# R30, R44, F64 and their neighbors: reading a minibinder's interface on UPF0342 protein DFQ01_14211

What are we trying to bind? The target is UPF0342 protein DFQ01_14211 from the bacterium *Paenibacillus*, and the sequence used here may be one domain of it.

Target sequence: MNVYDKAYELAKSLRESAEAQALQAAKRSVDGDPDAKRSLEGFMERQHMLQHQMMSGEEPSPGELEQMNKLYELLTLNPLISQYFEAERRFAVLFEDVNRILGEGLKSLLD

Where on it does the binder sit? The site is mostly helical. Its greasy part includes F43, L50, M54, M55, L65, M68 and Y72, with polar Q47, Q51 and N69 among them. Acidic E59 lies in a loop beside P60 and S61, with P62 just after, while E88, R89, A92 and E96 line another stretch of helix.

The binder is a small protein of three helices, and helices 2 and 3 supply most of its contacts.

Starting binder: SESEEEDRREARRYVRMARRLLREAEEKGRGDKWRVLAILATLRRRVKDPEARREFREIFRRIFRML

Predicted starting complex, target first:
Amino acid sequence: MNVYDKAYELAKSLRESAEAQALQAAKRSVDGDPDAKRSLEGFMERQHMLQHQMMSGEEPSPGELEQMNKLYELLTLNPLISQYFEAERRFAVLFEDVNRILGEGLKSLLD
Amino acid sequence: SESEEEDRREARRYVRMARRLLREAEEKGRGDKWRVLAILATLRRRVKDPEARREFREIFRRIFRML
């Protein structure tokens, strides 16, 4: 079995993980509540705008960054959004662990 | 000069603080990343050394990529 077959298997395992399924379920719950959906979409849209701004060389101001921090805190008062962000964090931990395992496996490649 | 060398030493200290904050952001969720970004922006205001300011910008980019 070649490297590409293993990469596809890994991607499938990530999609089928409990963490990924919990993230998908949390997203569906947010999408089923119009107010939660609108709030999360607004936050993500503004985040994407600031990401684009940063990548184009225009650093967001300290005030803009603080506003996003405060907005995040307000959003987590909504239990559906809080569940979504928590599920996202857990999936990110899983993904980071996978990346670490890959890095460990290649550590001595050029020794 | 002694004053220039001291400014560079102080800038290196701030860069080390920023790199520790980057490591924390790498391990934490979206909300903690936004909090770290706000802290870094405040710290960067105190840094005058151009090379150190460029390092802060790269750290910002890295955290933004992880969002």

How do we know what an edit does? Here we only predict: a structure prediction model supplied every structure, and every outcome was computed from its output, not measured. Each variant is compared with the running best, the most favored design so far.

## R30→P/R45→D

What happens when two arginines on helix 2 become a proline and an aspartate? The calculation favors the pair, and this variant becomes the running best. Binder R30 had lain against F43, M44, Y72 and F85, hydrogen-bonded to Q47 and paired its charge with E88; P30 keeps only a contact with E88. D45 now rests on P62, which R45 merely grazed. Elsewhere R35 reaches N69 and R44 hydrogen-bonds to the backbone of P60, though F64 leaves L65. The contacts do not explain why giving up so much at position 30 pays, and the two edits cannot be separated.

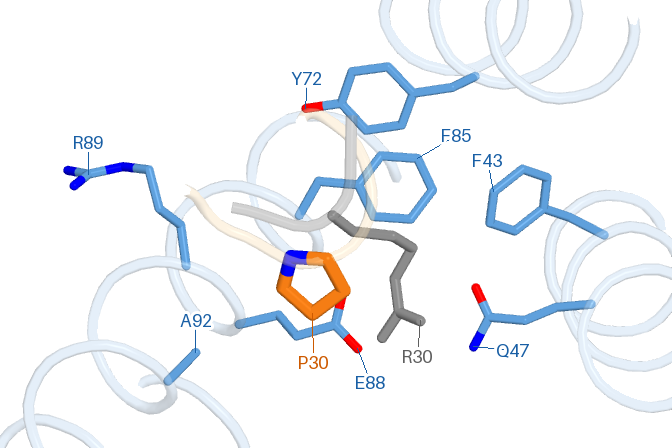
R30→P on the binder, with the old side chain in gray, the new one in orange and target residues including Q47, Y72 and E88 in blue. In every panel, a dashed line is a polar contact in that particular model; some don't hold up in repeat predictions, and the text doesn't count them.

## P30→A/R53→T

Would alanine serve better than proline at position 30, with R53 on helix 3 changed to threonine? It underperforms in silico, so the running best stays. A30 makes a backbone hydrogen bond to E88 where P30 had packed against it. T53 has no lasting contact, whereas R53 at least brushed E59. R61 gains M54, but A38 loses E66 and R44 loses its hydrogen bond to the P60 backbone. One possible reason is that threonine removes a positive charge near acidic E59.

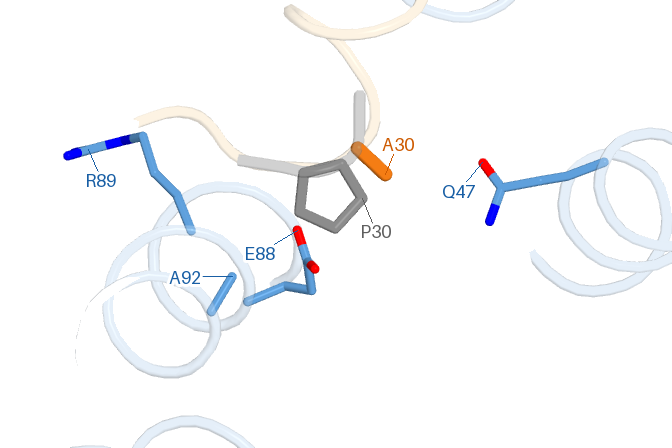
P30→A on the binder, shown with target residues Q47, E88, R89 and A92.

## R44→Q/F64→H

Can glutamine replace R44 on helix 2 while histidine replaces F64 on helix 3? The computed loss is large, and the running best is kept. R44 packs against E59, forms a salt bridge with it and hydrogen-bonds to the P60 backbone. F64 covers L50, Q51 and M54, and its own backbone hydrogen-bonds to Q51. With both changed, the model finds no dependable placement for the binder. Perhaps the swaps cost too much charge and greasy surface at once, since glutamine is neutral and histidine more polar than phenylalanine.

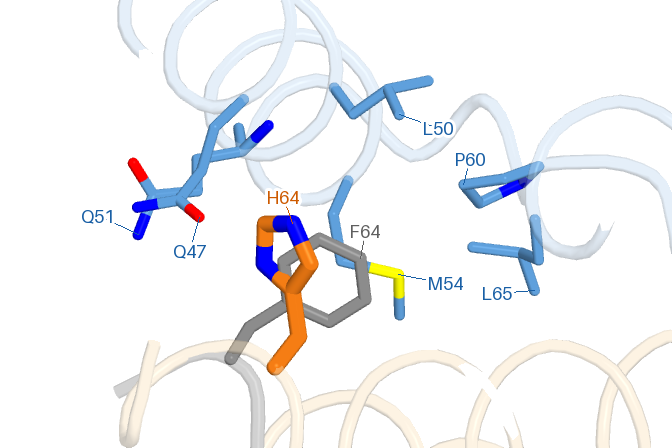
F64→H laid onto the earlier design's pose, near target residues including L50, Q51 and M54.

## E26→Y/L37→V

What if E26 on helix 1 becomes tyrosine and L37 on helix 2 becomes valine? This is predicted to be strongly deleterious, and the running best does not change. E26 only skims E96, and L37 rests on L65. The variant has no trustworthy pose, so its new contacts cannot be read. Valine is a little smaller than leucine, but the modest contacts at stake do not account for so large a loss.

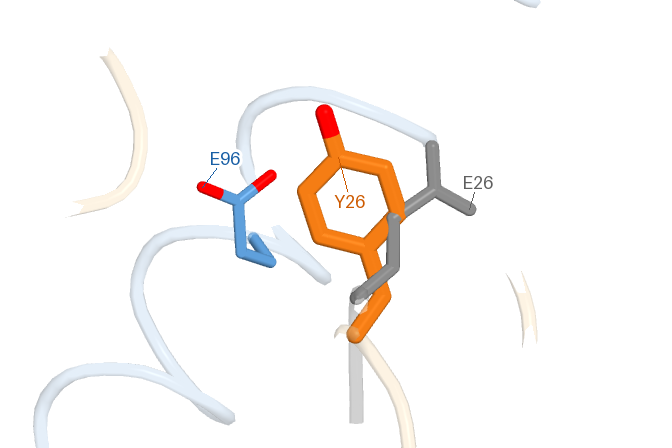
E26→Y laid onto the earlier design's pose, with target residue E96.

## L37→P/R44→M

How does helix 2 take a proline at position 37 together with a methionine at 44? Very badly by the calculation, which heavily disfavors the pair; the running best stands. L37 had rested on L65, and R44 had held E59 by charge and the P60 backbone by a hydrogen bond. The model cannot place this variant with confidence. Methionine carries no charge to offer E59, which may be part of the trouble, though proline can also disturb a helix.

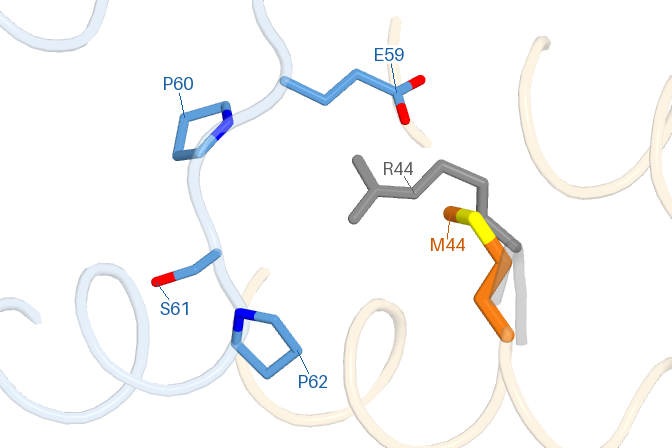
R44→M on the binder, beside target residues E59, P60, S61 and P62.

## R44→K/F64→Y

Are gentler swaps safer, with lysine keeping the positive charge and tyrosine keeping the aromatic ring? Not here: the predicted loss is again large, and the edits are dropped. R44 had both its salt bridge with E59 and its hydrogen bond to the P60 backbone, while F64 sat against L50, Q51 and M54. No reliable pose emerges. Tyrosine's added hydroxyl may be unwelcome among greasy neighbors, but lysine could equally be at fault.

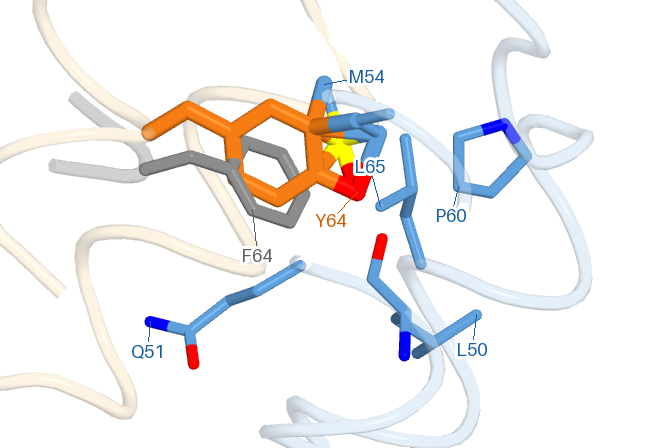
F64→Y on the binder, among target residues L50, Q51, M54, P60 and L65.

## G31→W/R44→N

Could a tryptophan at G31, near the start of helix 2, find something to hold while asparagine takes over at 44? The variant falls far behind the running best in silico, and the latter remains. G31 just grazes Y72, whereas R44 holds E59 and the P60 backbone. The model gives no pose firm enough to show what either new residue touches. Asparagine is shorter than arginine and uncharged, so the pairing with E59 is probably lost.

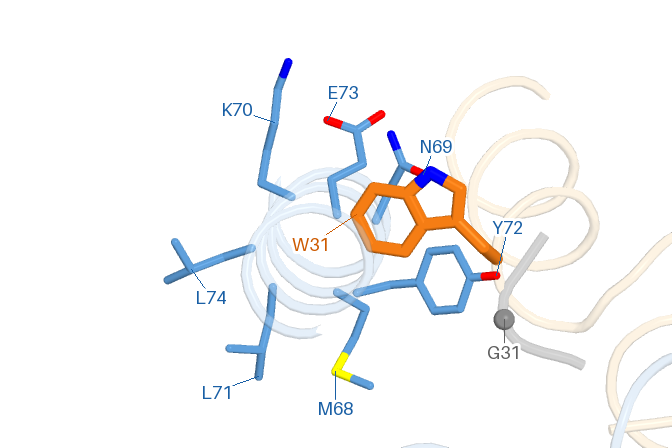
G31→W laid onto the earlier design's pose, with target residues M68 through L74.

## W34→Y/R44→L

Will tyrosine do the work of W34 on helix 2 if leucine also replaces R44? The pair is predicted to be severely deleterious, so the running best carries on. W34 is a broad contact: it lies across Q47, L50, L65, M68 and N69, and it hydrogen-bonds to Q47. R44 again supplies the salt bridge with E59. The binding pose becomes uncertain once both are replaced. Tyrosine's smaller aromatic surface may cover less of this patch, though leucine's missing charge is an equally open explanation.

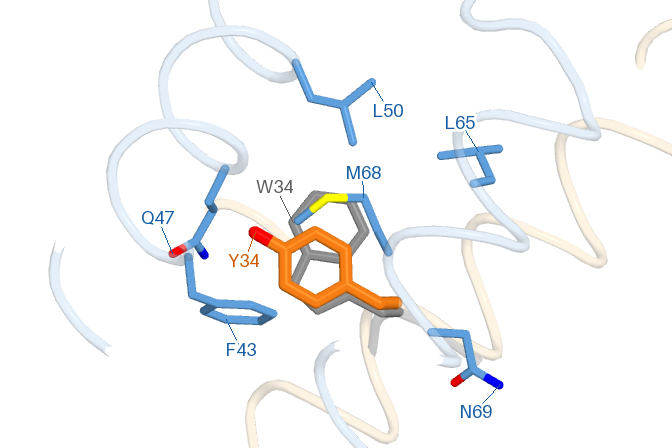
W34→Y on the binder, over target residues F43, Q47, L50, L65, M68 and N69.

## R53→Q/R57→P

What do two arginines on helix 3 contribute, if glutamine and proline replace them? A great deal, it seems, because the calculation strongly disfavors this variant and the running best is retained. R57 had a salt bridge with E59; P57 only brushes M54 and E59. Q53 has no lasting contact. W34 picks up F43 and Y72 but gives up its hydrogen bond to Q47, and P30 comes away from E88. The loss of positive charge facing E59 is a likely contributor.

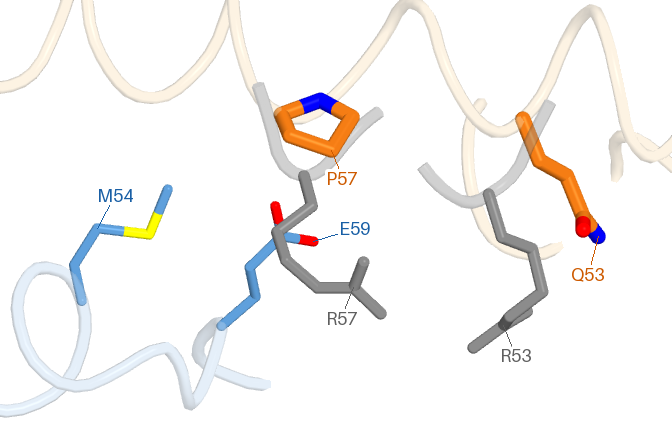
R57→P and R53→Q on the binder, with target residues M54 and E59.

## R35→K/F60→L

Can R35 on helix 2 become lysine and F60 on helix 3 become leucine? This variant outperforms its predecessor in silico and becomes the running best. K35 keeps the contact with N69. L60 keeps M54 but lets go of L65, which F64 now covers instead. Leucine is smaller than phenylalanine, so it may leave F64 more room, but the lysine could share the credit.

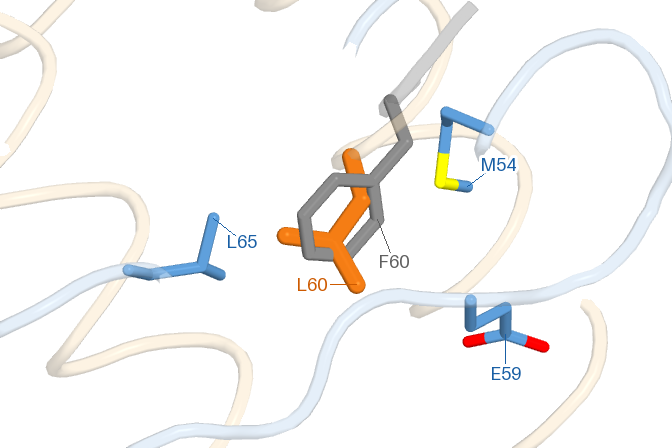
F60→L on the binder, with target residues M54, E59 and L65.

## F64→M/R65→K

Does position 64 need its aromatic ring, if R65 beside it also becomes lysine? The pair is predicted to be about neutral, and it is not carried forward. F64 had touched L50, Q51, M54, P60 and L65; M64 keeps Q51 and M54, along with the backbone hydrogen bond to Q51. K65 loses R65's contact with M55. Methionine is still greasy and flexible, which may soften the change, although the contacts alone would suggest a loss.

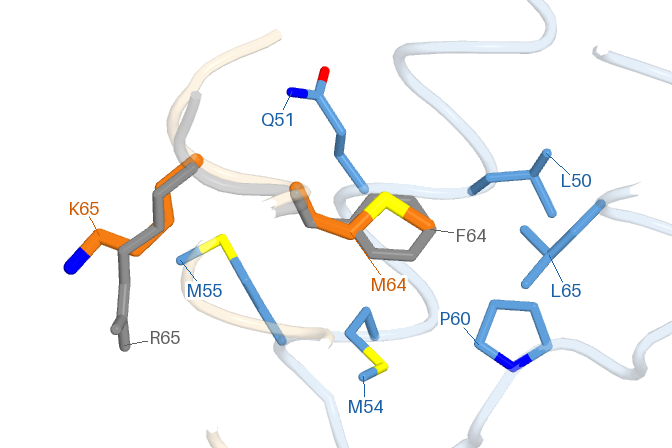
F64→M and R65→K on the binder, near target residues including Q51, M54 and M55.

## L37→A/L60→H

What follows when L37 shrinks to alanine and L60 turns into histidine? A large predicted loss follows, and the running best holds. A37 grazes L65 much as L37 did, and H60 still lies against M54. The visible damage is elsewhere: D32 loses its hydrogen bond and its packing with Y72, and D45 leaves P62. Histidine is more polar than leucine, which may suit M54 poorly, but the contacts do not show how that would disturb helix 2.

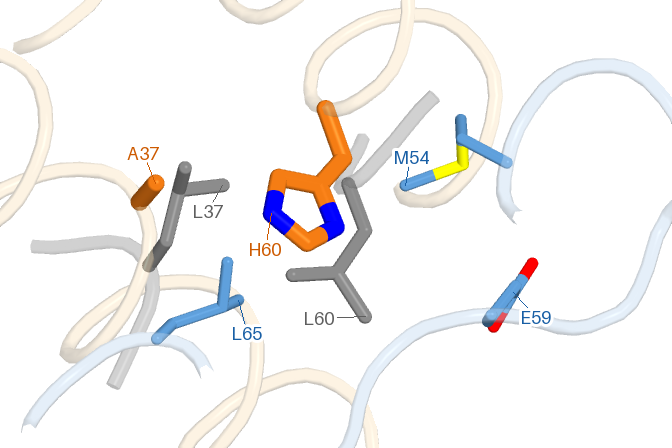
L60→H and L37→A on the binder, with target residues M54, E59 and L65.

## R13→E/L43→F

Can edits matter where the binder does not touch the target? Apparently so, as this variant is disfavored by the calculation and the running best stays. R13 on helix 1 and L43 on helix 2 have no lasting target contact, and neither do E13 and F43. The interface offers no explanation. An effect on the binder's own fold is possible, but nothing here shows it.

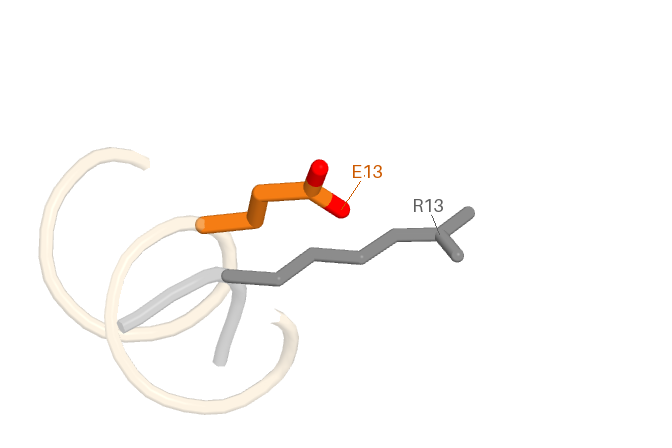
R13→E on the binder, where no target residue is close enough to be drawn.

## L37→S/R57→H

Will histidine stand in for R57 when L37 also becomes serine? The variant underperforms by a wide margin in silico, leaving the running best in place. R57 packs on E59 and forms a salt bridge with it, while L37 has only a light touch on L65. After the change, the predicted pose is too unsure to interpret. Histidine is mostly uncharged at neutral pH, so it may answer E59 weakly, but serine's part cannot be ruled out.

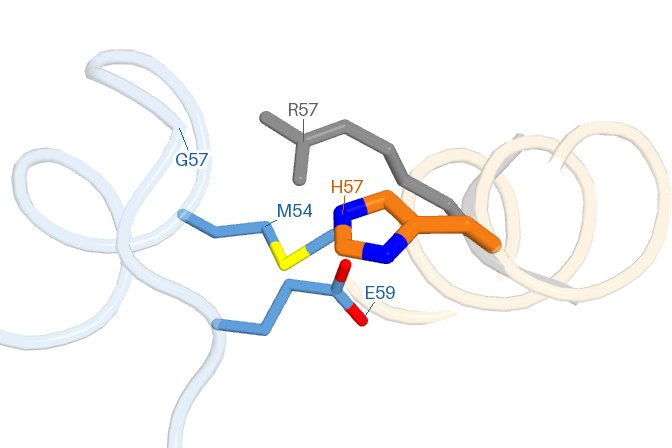
R57→H laid onto the earlier design's pose, with target residues M54, G57 and E59.

## P30→Y/R57→A

If tyrosine at position 30 adds contact, can it offset an alanine at 57? The result is a predicted loss, and neither edit is kept. Y30 does reach further, touching A92 as well as E88. A57, however, merely skims M54 and E59, and the salt bridge is gone. Alanine has no charge to offer E59, which plausibly outweighs the extra contact at 30.

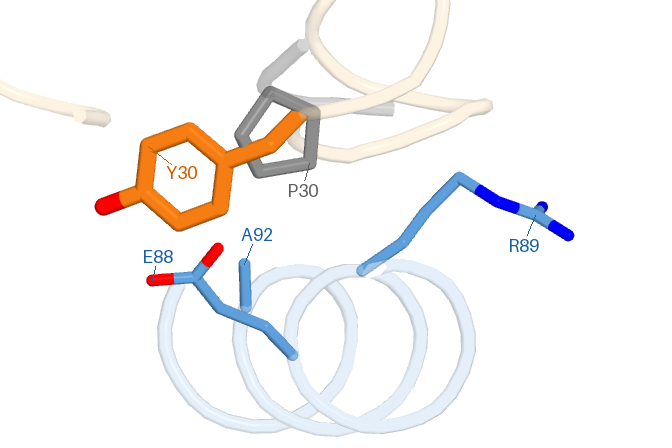
P30→Y on the binder, with target residues E88, R89 and A92.

## D45→M/R65→K

Would a greasy methionine suit position 45 better than aspartate, with R65 again changed to lysine? The calculation disfavors it heavily, and the running best survives. D45 had rested on P62 and R65 on M55; neither replacement keeps a lasting contact. The whole pose shifts, and P30 loses E88, D32 its packing on Y72, and W34 its hold on L65. Since R65→K was also part of a roughly neutral variant, suspicion leans toward D45→M, without proof.

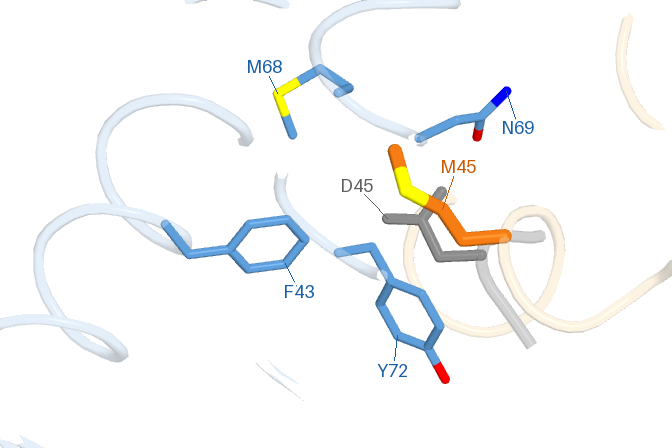
D45→M, with the old binder laid onto the new pose, near target residues F43, M68, N69 and Y72.

## V36→Y/T42→S

What can tyrosine at 36 and serine at 42, both on helix 2, change? Together they bring a predicted gain, and the variant becomes the running best. Yet Y36, like V36, has no lasting target contact, and S42 brushes P62 just as T42 did. The contacts do not explain the improvement, and neither edit can claim it.

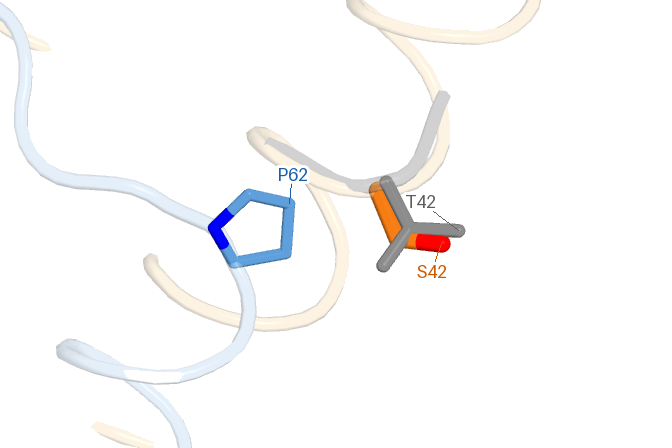
T42→S on the binder, with target residue P62.

## D32→R/A41→L

Can helix 2 accept a reversed charge at 32 and a larger side chain at 41? The predicted loss is large, and the running best remains. D32 hydrogen-bonds to Y72 and packs against it, while A41 sits on P62. The model loses confidence in the pose when both change. Leucine is bulkier than alanine and may crowd P62, though the charge reversal at 32 is just as plausible a cause.

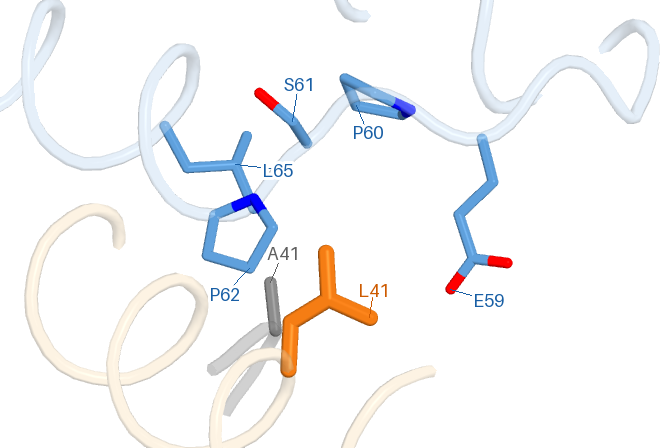
A41→L on the binder, with target residues E59, P60, S61, P62 and L65.

## L37→S/L60→E

How do two leucines fare when they become serine and glutamate? The pair is predicted to be highly deleterious, so the running best is unchanged. L60 lies on M54, and L37 lightly touches L65. No secure placement is found for the variant. Glutamate's negative charge is a poor match for greasy M54, which may explain part of the loss.

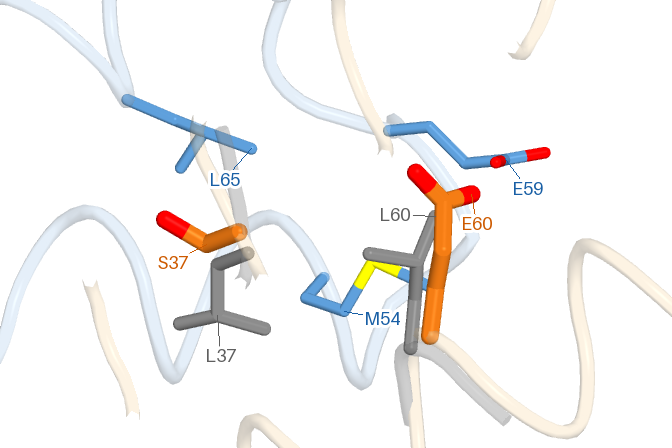
L60→E and L37→S laid onto the earlier design's pose, with target residues M54, E59 and L65.

## The design that stands at the end

Which design is the overall best? It is the V36→Y/T42→S variant, which also carries R30→P, R45→D, R35→K and F60→L. It is predicted to be far better than the starting binder, with a confident modelled interface.

Final binder: SESEEEDRREARRYVRMARRLLREAEEKGPGDKWKYLAILASLRDRVKDPEARREFREILRRIFRML

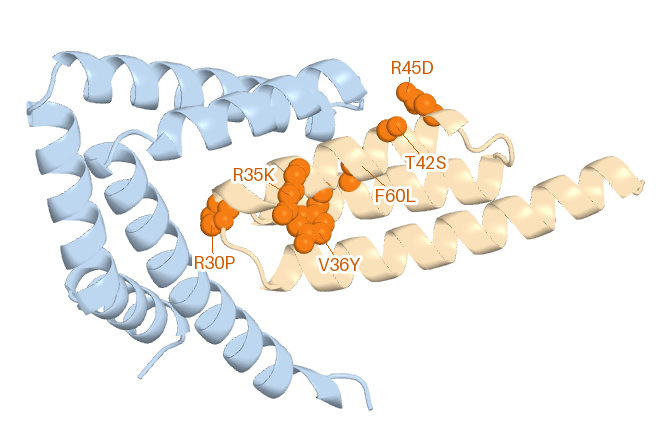
The whole final complex, with the target in pale blue, the binder in pale orange and the side chains that differ from the start as orange spheres.

## What this target wants from a binder

Which positions carry the interface? The predictions favor a broad aromatic at W34, lying over Q47, L50, L65, M68 and N69; tyrosine was tried only beside a change at R44. They favor a greasy residue at 64 against L50, Q51 and M54. Phenylalanine serves, and methionine came out about even, while histidine and tyrosine were tried only alongside R44 edits. At 60, leucine suits M54, and both variants with a polar or charged replacement lost heavily.

What does acidic E59 ask for? Positive charge, it appears. Every variant that changed R44 fared far worse, even with lysine, and every variant that changed R57 lost too. Each had a partner edit, so the pattern is suggestive, not proven.

What else is worth keeping? D32 by Y72, small A41 on P62 and D45 on P62 are sensible to retain, though each rests on little evidence. Proline at 30 was favored over alanine and tyrosine, always in company. L37 touches little, yet every variant that altered it lost heavily.

What should be avoided? The predictions advise against removing positive charge near E59 or placing polar groups against M54. They also warn that contacts are an incomplete guide, since edits at 13, 36 and 43 touched nothing on the target and their variants still shifted the outcome.